Scientist: The target is a C-type lectin domain-containing protein from Cyprinodontiformes.

Target sequence: RSRCFRYFSYSYTWAQAENYCRAQGGNLATAPTNSEYDWLRSFIYSQANTYRLSWIGGSDSQQDRIWFWSDGSRFQFNDWCNSGPPSSGTYNCLAVNYPISSCYCGIARPCNYRYPFVCAKN

Starting minibinder: MSDEKPKTFNLEITLKSGKVVKERVRVYPNGDAEINVDFPDSLTPEELIEASEKAIKIAKEKAQ

Predicted structure:
Amino acid sequence: RSRCFRYFSYSYTWAQAENYCRAQGGNLATAPTNSEYDWLRSFIYSQANTYRLSWIGGSDSQQDRIWFWSDGSRFQFNDWCNSGPPSSGTYNCLAVNYPISSCYCGIARPCNYRYPFVCAKN
Amino acid sequence: MSDEKPKTFNLEITLKSGKVVKERVRVYPNGDAEINVDFPDSLTPEELIEASEKAIKIAKEKAQ
Repeated sequence: RSRCFRYFSYSYTWAQAENYCRAQGGNLATAPTNSEYDWLRSFIYSQANTYRLSWIGGSDSQQDRIWFWSDGSRFQFNDWCNSGPPSSGTYNCLAVNYPISSCYCGIARPCNYRYPFVCAKN
Repeated sequence: MSDEKPKTFNLEITLKSGKVVKERVRVYPNGDAEINVDFPDSLTPEELIEASEKAIKIAKEKAQ
């Protein structure tokens, strides 16, 4: 299904970014497959001229280790840094493009941190 | 802030393979690009990245 993607360079908390995307008629973007993740990384580069650490729609704030996409689609994500997200009530929101080793992977970050973000809408 | 209507570009992109694909890009007054992408797509991941990158570049140039 066709999705419309837009990058915003504003530095917002995860909730502010999601709210902004909703005001645009969408949600924070999802990346449920490696292919979608790789495309999204390329898209961010095209907009920011670097692999910028950015919010996307994953969160486990309601219950630790139970992840949701904010757009309500089934959560799947295959591009975690390390062996996956920590089991911590502090790192509950998903950012992409974390620079570890030679890859720009997905990482759980405190939801009150401020990052640029990607919105997606139908 | 900037809620003005974007300029819409419907582009034909020729890939390195010689394949021609159609892309739709909107460019907002502040320069942000918005692009439609299908997942899953008939293009390979590499082709999709190439098509999107080329389309965004052309659309931003045309919007200037």

Colleague: All structures here are modeled, so every effect on binding is a prediction rather than a measurement.

Scientist: Binder Asn30 grazes target Arg6 and Tyr10, while binder Ile49 rests against target Trp39 and Ser42. With the starting design as the reference, would Asn30→Asp with Ile49→Tyr be expected to raise or lower binding?

Colleague: Lower it sharply, most likely. No reliable bound arrangement emerges. Tyrosine may be too bulky where the binder's helix meets the target's.

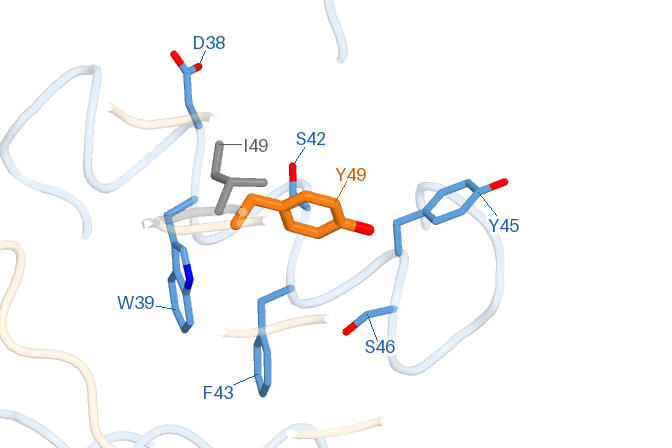
Ile49→Tyr, with the old side chain gray, the new one orange, and target residues including Trp39 and Ser42 blue. Dashes in these pictures mark polar contacts in a single prediction; the description keeps to bonds found in a majority of the models.

Scientist: Binder Glu34 contacts target Cys4 and Arg6 and forms a salt bridge with target Lys121; binder Leu48 touches target Trp39. Does Glu34→Asp with Leu48→Tyr reduce the predicted hold?

Colleague: Yes, the predicted hold is greatly reduced, and the binder's placement becomes uncertain. The shorter aspartate might not reach the lysine.

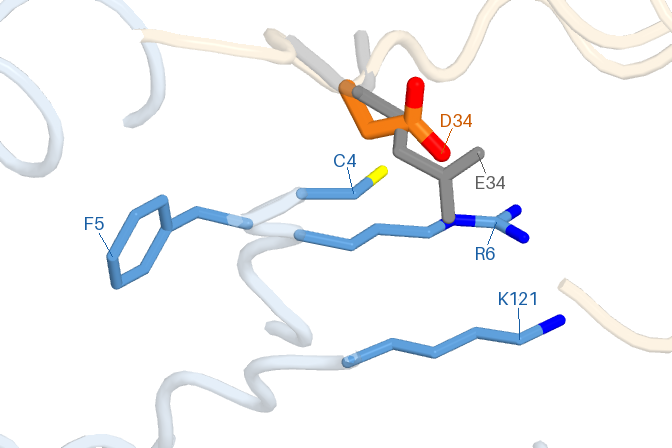
Glu34→Asp beside target Cys4, Arg6 and Lys121.

Scientist: Binder Arg26 brushes target Cys4, and binder Asn36 hydrogen-bonds to target Ser2. Is the Arg26→Phe, Asn36→Trp mutant expected to bind more tightly?

Colleague: No, it is predicted to bind far less tightly, with no dependable pose to explain why.

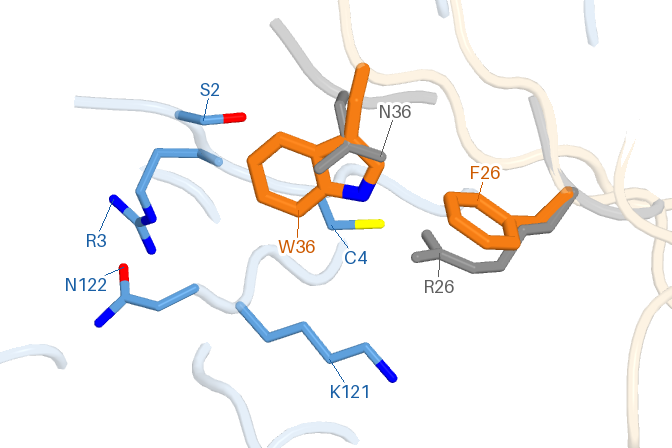
Asn36→Trp and Arg26→Phe overlaid on the earlier pose, near target Ser2 and Cys4.

Scientist: Binder Ile35 and Val37, in the third strand, pair backbones with target Phe5 and Arg3, and together cover target Phe5, Trp39 and Phe43. Is Ile35→Arg with Val37→Tyr likely to strengthen binding?

Colleague: No, it probably weakens it greatly, leaving no trustworthy pose. A charge and a bulky ring may both fit this aromatic patch poorly.

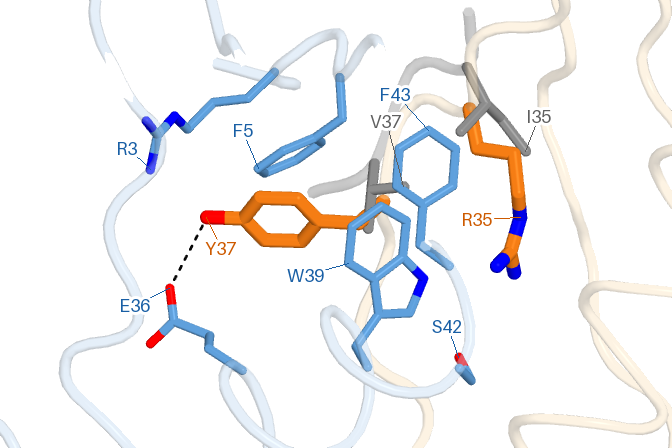
Val37→Tyr and Ile35→Arg near target Phe5, Trp39 and Phe43.

Scientist: Binder Glu34 bridges to target Lys121. Binder Phe39, in a loop, pairs backbones with target Arg1 and nestles against target Phe5, Glu36 and Trp39. What is the net effect of Glu34→Gly with Phe39→Gln?

Colleague: A large predicted loss. The complex is unresolved, but glutamine presumably gives up aromatic packing, and glycine may loosen the strand.

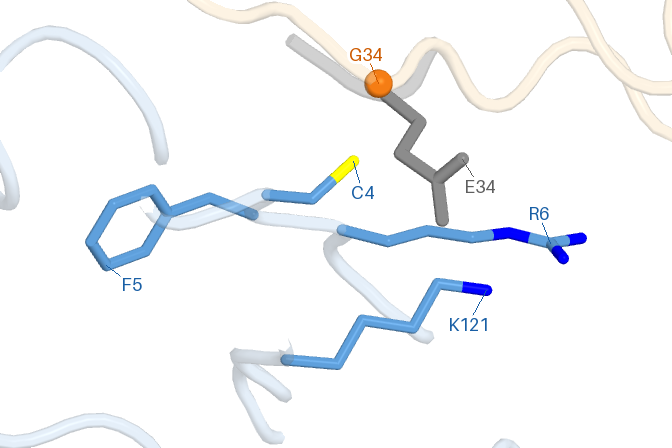
Glu34→Gly overlaid on the earlier pose, near target Cys4, Arg6 and Lys121.

Scientist: Binder Val37 lies against target Phe5 and Trp39, and binder Asp38 hydrogen-bonds to the backbone of target Ser2. Would Val37→Ser with Asp38→His be expected to raise or lower binding?

Colleague: Lower it substantially, most likely. The new contacts are uncertain, though polar serine may cover those rings poorly.

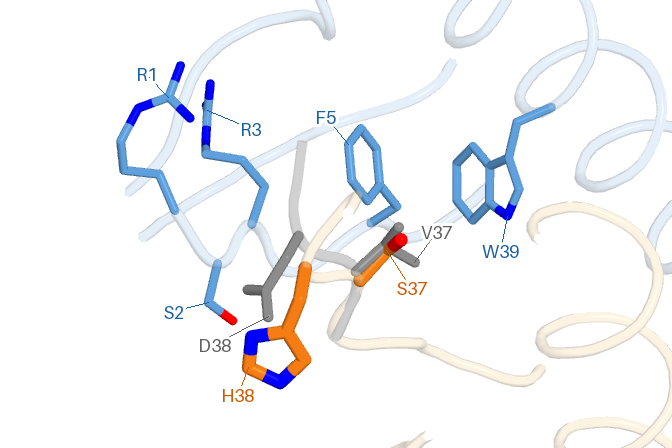
Val37→Ser and Asp38→His near target Ser2, Phe5 and Trp39.

Scientist: Binder Glu34 pairs with target Lys121, and binder Leu48 meets target Trp39. Does Glu34→Gln with Leu48→Phe reduce the predicted hold?

Colleague: Yes, the modeled hold falls steeply, with no convincing placement. Losing the charge or crowding the tryptophan could be responsible.

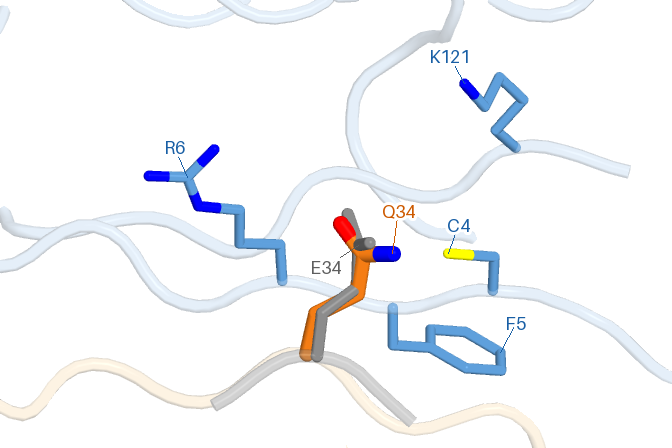
Glu34→Gln beside target Cys4, Arg6 and Lys121.

Scientist: Binder Tyr28 leans on target Arg6, and binder Ile49 on target Trp39 and Ser42. Is the Tyr28→Trp, Ile49→His mutant predicted to bind more tightly?

Colleague: No, far less tightly, as modeled. Binder Trp28 keeps the arginine contact. Binder His49 hydrogen-bonds to target Ser42 but leaves target Trp39, and binder Glu53 loses its bond to that serine. The new bond may be poor compensation for hydrophobic packing.

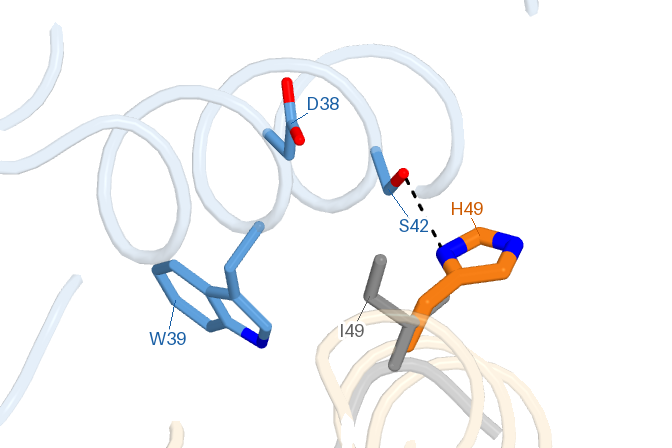
Ile49→His near target Asp38, Trp39 and Ser42.

Scientist: Binder Asp32 and Glu34 form salt bridges with target Arg6 and Lys121, respectively. Is Asp32→Asn with Glu34→His likely to strengthen binding?

Colleague: No, it probably weakens it greatly, and the pose is unsettled. Removing both acids plausibly spoils the match to these basic residues.

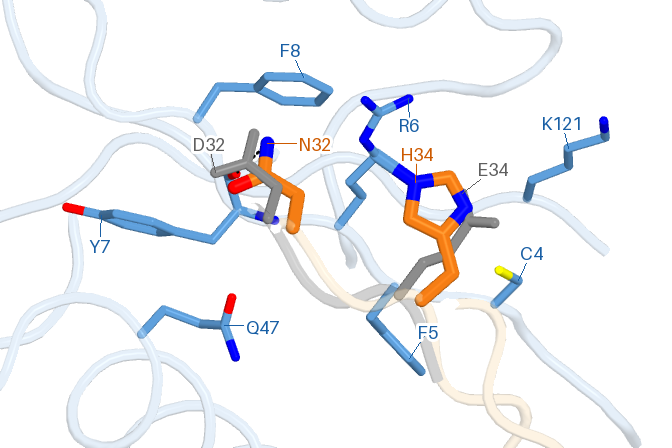
Glu34→His and Asp32→Asn near target Arg6 and Lys121.

Scientist: Binder Ile35 and Val37 sit against the target's aromatic patch. What is the net effect of Ile35→Trp with Val37→Leu?

Colleague: A large predicted loss, without a reliable pose. Both remain hydrophobic, so size or strand-favoring beta branching may matter.

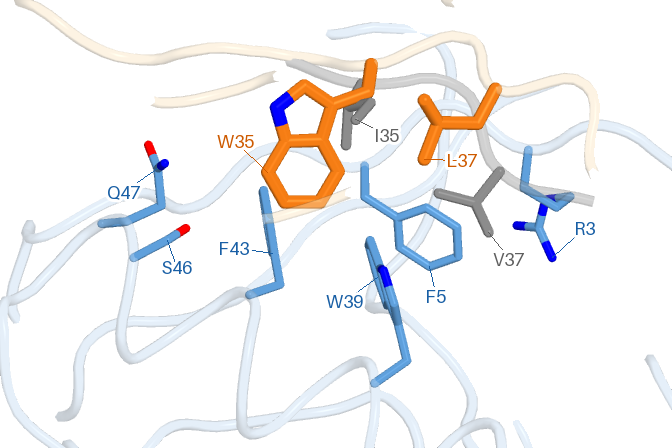
Ile35→Trp and Val37→Leu overlaid on the earlier pose, near target Phe5, Trp39 and Phe43.

Scientist: Binder Glu34 reaches target Lys121, and binder Val37 touches target Phe5 and Trp39. Would Glu34→Tyr with Val37→Gln be predicted to raise or lower binding?

Colleague: Lower it sharply, most likely. Placement is doubtful, perhaps because both a salt bridge and nonpolar packing are lost.

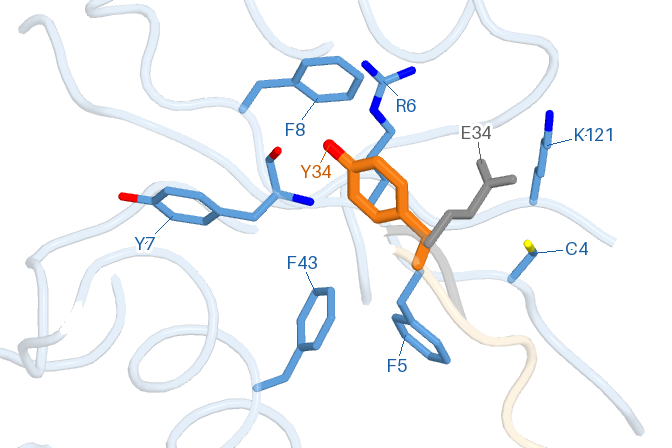
Glu34→Tyr overlaid on the earlier pose, near target Cys4, Arg6 and Lys121.

Scientist: Binder Tyr28 contacts target Arg6, and binder Ile35 contacts target Trp39 and Phe43. Does Tyr28→Leu with Ile35→Leu reduce the modeled hold?

Colleague: Yes, the predicted hold is much weaker, with no clear pose. The exact shape of either original side chain may be needed.

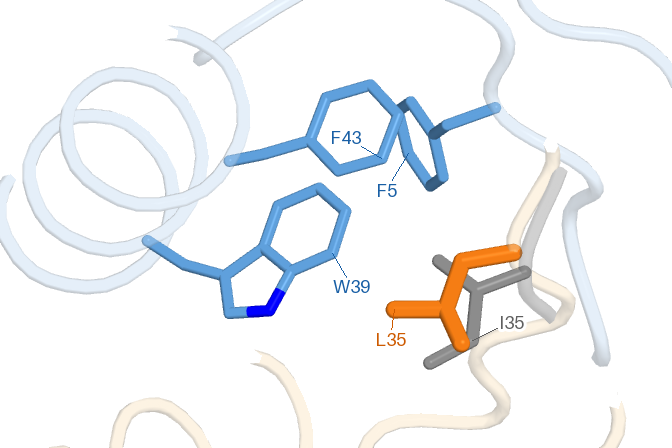
Ile35→Leu beside target Phe5, Trp39 and Phe43.

Scientist: Binder Tyr28 rests on target Arg6, and binder Pro45, in the helix, touches target Ser35. Is the Tyr28→Asp, Pro45→Leu mutant predicted to bind more tightly?

Colleague: No, much looser binding is expected. Binder Leu45 touches target Ser35 and Asp38, and binder Asp28 forms a salt bridge with target Arg6. However, binder Asp32 loses its bridge, and binder Asn36 and Glu53 lose hydrogen bonds. Binder Asp28 and Asp32 may compete for one arginine.

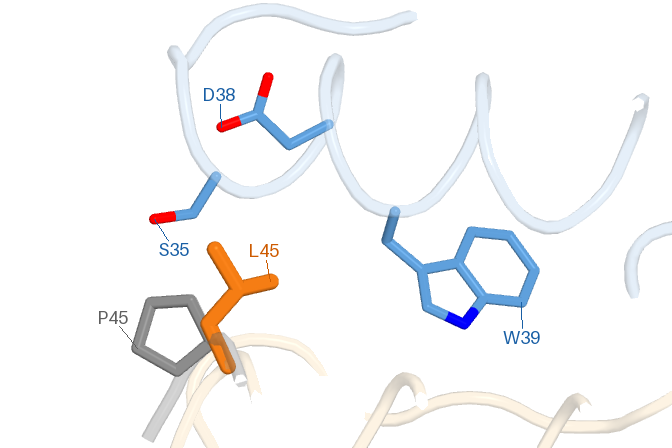
Pro45→Leu near target Ser35, Asp38 and Trp39.

Scientist: Binder Ile35 meets target Trp39 and Phe43, while binder Lys60 skims target Ser46 and Gln47. Is Ile35→Glu with Lys60→Gln likely to strengthen binding?

Colleague: No, it probably weakens it severely. No credible pose appears, and burying an acid among aromatic rings is presumably costly.

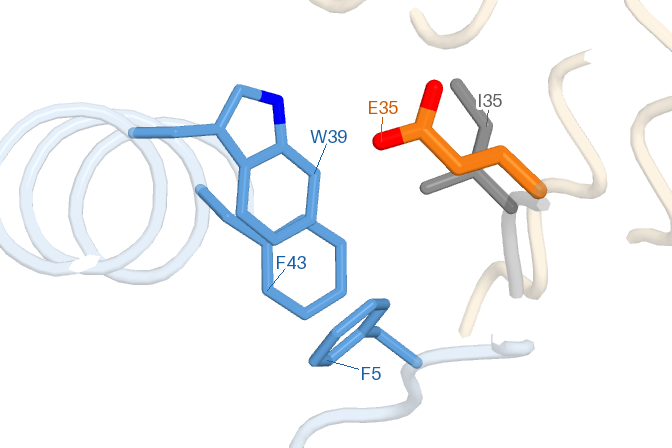
Ile35→Glu overlaid on the earlier pose, near target Phe5, Trp39 and Phe43.

Scientist: Binder Met1 has no persistent target contact, and binder Pro45 touches target Ser35. What is the net effect of Met1→Phe with Pro45→Ser?

Colleague: A predicted gain, so this mutant replaces the starting design as the reference. Binder Ser45 keeps the serine contact, and binder Phe1 finds no steady partner. Binder Asn36 loses its bond to target Ser2, and binder Val37 its contact with target Phe5. These contacts don't explain the gain.

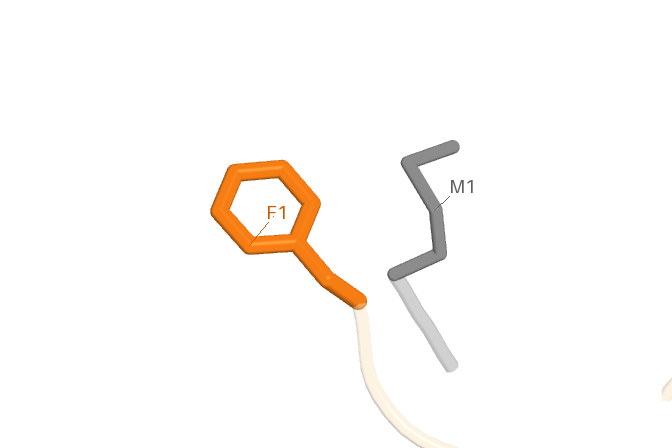
Met1→Phe, with no target residue close enough to draw.

Scientist: Binder Asn36 now touches target Cys4, and binder Phe39 touches target Arg3, Phe5, Glu36 and Trp39. Relative to the reference, would Asn36→Trp with Phe39→Met be expected to raise or lower binding?

Colleague: Lower it greatly, most likely. Binder Trp36 keeps the cysteine contact and binder Val37 regains target Phe5, but binder Met39 retains only target Glu36. That suggests the phenylalanine ring matters, though the added tryptophan may also contribute.

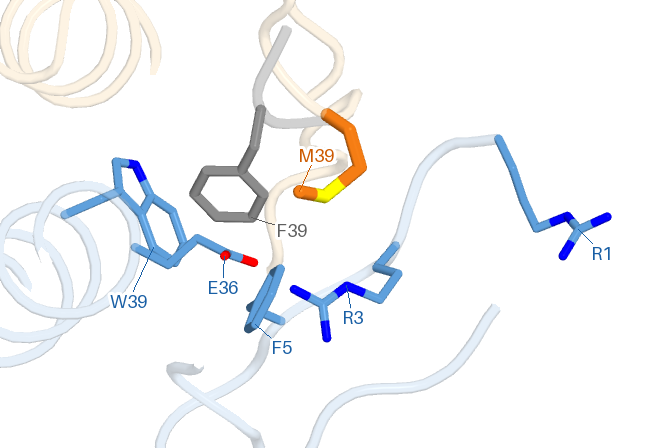
Phe39→Met near target Phe5, Glu36 and Trp39.

Scientist: Binder Ala33 hydrogen-bonds through its backbone to target Gln47, and binder Lys60 hardly reaches target Ser46 and Gln47. Does Ala33→Gln with Lys60→Arg reduce the modeled hold?

Colleague: No, the predicted hold becomes firmer, and both mutations join the reference. Binder Gln33 adds a side-chain bond to target Gln47. Binder Arg60 bonds to the backbone of target Ser46, which binder Ile56 now touches. Longer polar side chains probably help reach these partners.

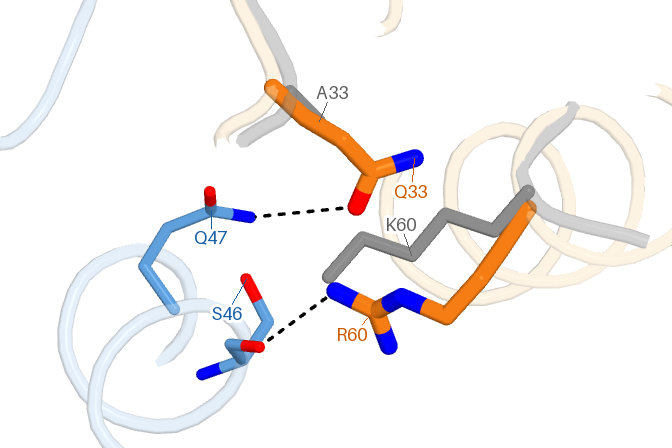
Ala33→Gln and Lys60→Arg beside target Ser46 and Gln47.

Scientist: Binder Phe39 lies against target Arg3, Phe5, Glu36 and Trp39, and binder Glu53 hydrogen-bonds to target Ser42. Is the Phe39→Tyr, Glu53→Lys mutant expected to bind more tightly than the reference?

Colleague: No, far less tightly, as modeled. Binder Tyr39 only grazes target Arg1, and binder Lys53 scarcely reaches target Ser42. Binder Val37 regains target Phe5, but binder Gln33 loses its side-chain bond, and binder Phe1 loses a contact it has by now with target Phe8. The added hydroxyl may not fit, and lysine cannot accept a hydrogen bond as glutamate can.

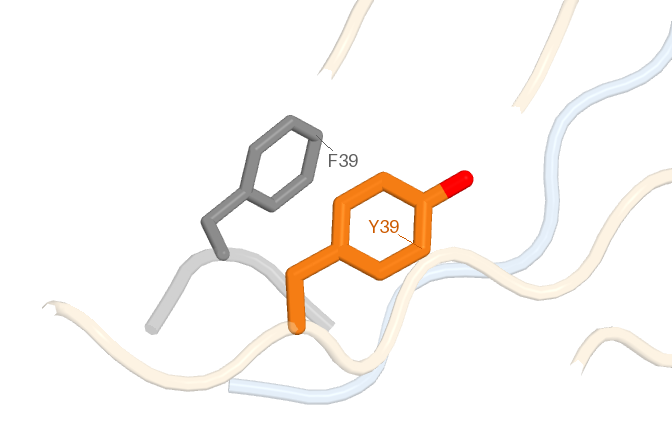
Phe39→Tyr, with the old binder overlaid on the new pose and no target residue close enough to draw.

Scientist: Binder Arg26 now lacks a steady target contact, and binder Glu53 bonds to target Ser42. Is Arg26→Trp with Glu53→Gln likely to strengthen binding?

Colleague: Yes, likely, and both are kept. Binder Trp26 settles against target Cys4, while binder Gln53 bonds to both the backbone and side chain of target Ser42, plausibly because an amide both donates and accepts. This seems to outweigh binder Glu34 leaving target Arg6 and binder Phe39 leaving target Arg3.

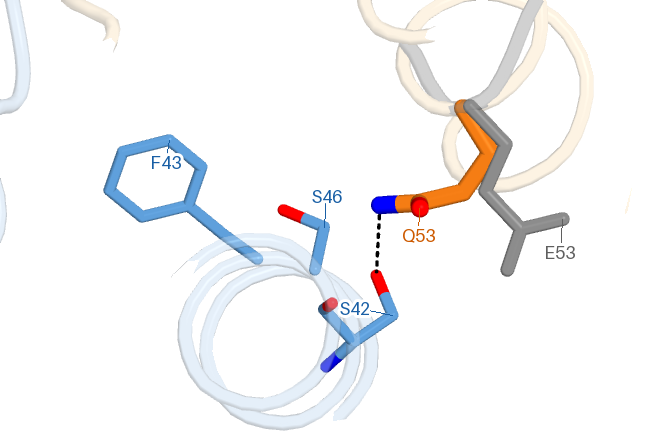
Glu53→Gln near target Ser42, Phe43 and Ser46.

Scientist: Which design is best overall?

Colleague: The one carrying Met1→Phe, Arg26→Trp, Ala33→Gln, Pro45→Ser, Glu53→Gln and Lys60→Arg. It is predicted to bind far better than the start, with a confidently modeled interface.

Final sequence: FSDEKPKTFNLEITLKSGKVVKERVWVYPNGDQEINVDFPDSLTSEELIEASQKAIKIAREKAQ

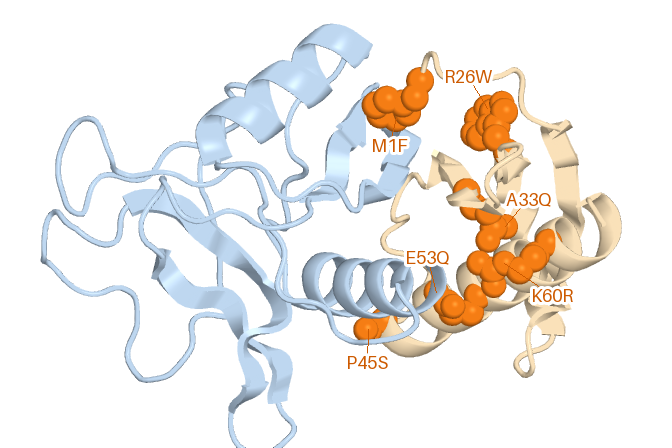
The final complex, with the target pale blue, the binder pale orange and the changed side chains as orange spheres.

Scientist: What does this target want from a binder?

Colleague: The predictions favor a strand paired with the backbone of target Arg3 and Phe5, and hydrophobic binder Ile35, Val37, Phe39, Ile49 and Ile56 covering target Phe5, Trp39 and Phe43. Around that core, they favor acidic binder Asp32 opposite target Arg6, and hydrogen bonds from binder Gln33, Ser45, Ser52, Gln53 and Arg60 to the target's helix. Aromatic binder Phe1 and Trp26 meet target Cys4, and binder Phe1 also reaches target Phe8, Gln24 and their neighbors.

Since all mutations come in pairs, each residue's share remains an inference. Still, the predictions favor avoiding charged, polar or differently shaped replacements in the core, and leaving binder Tyr28, Glu34 and Leu48 in place.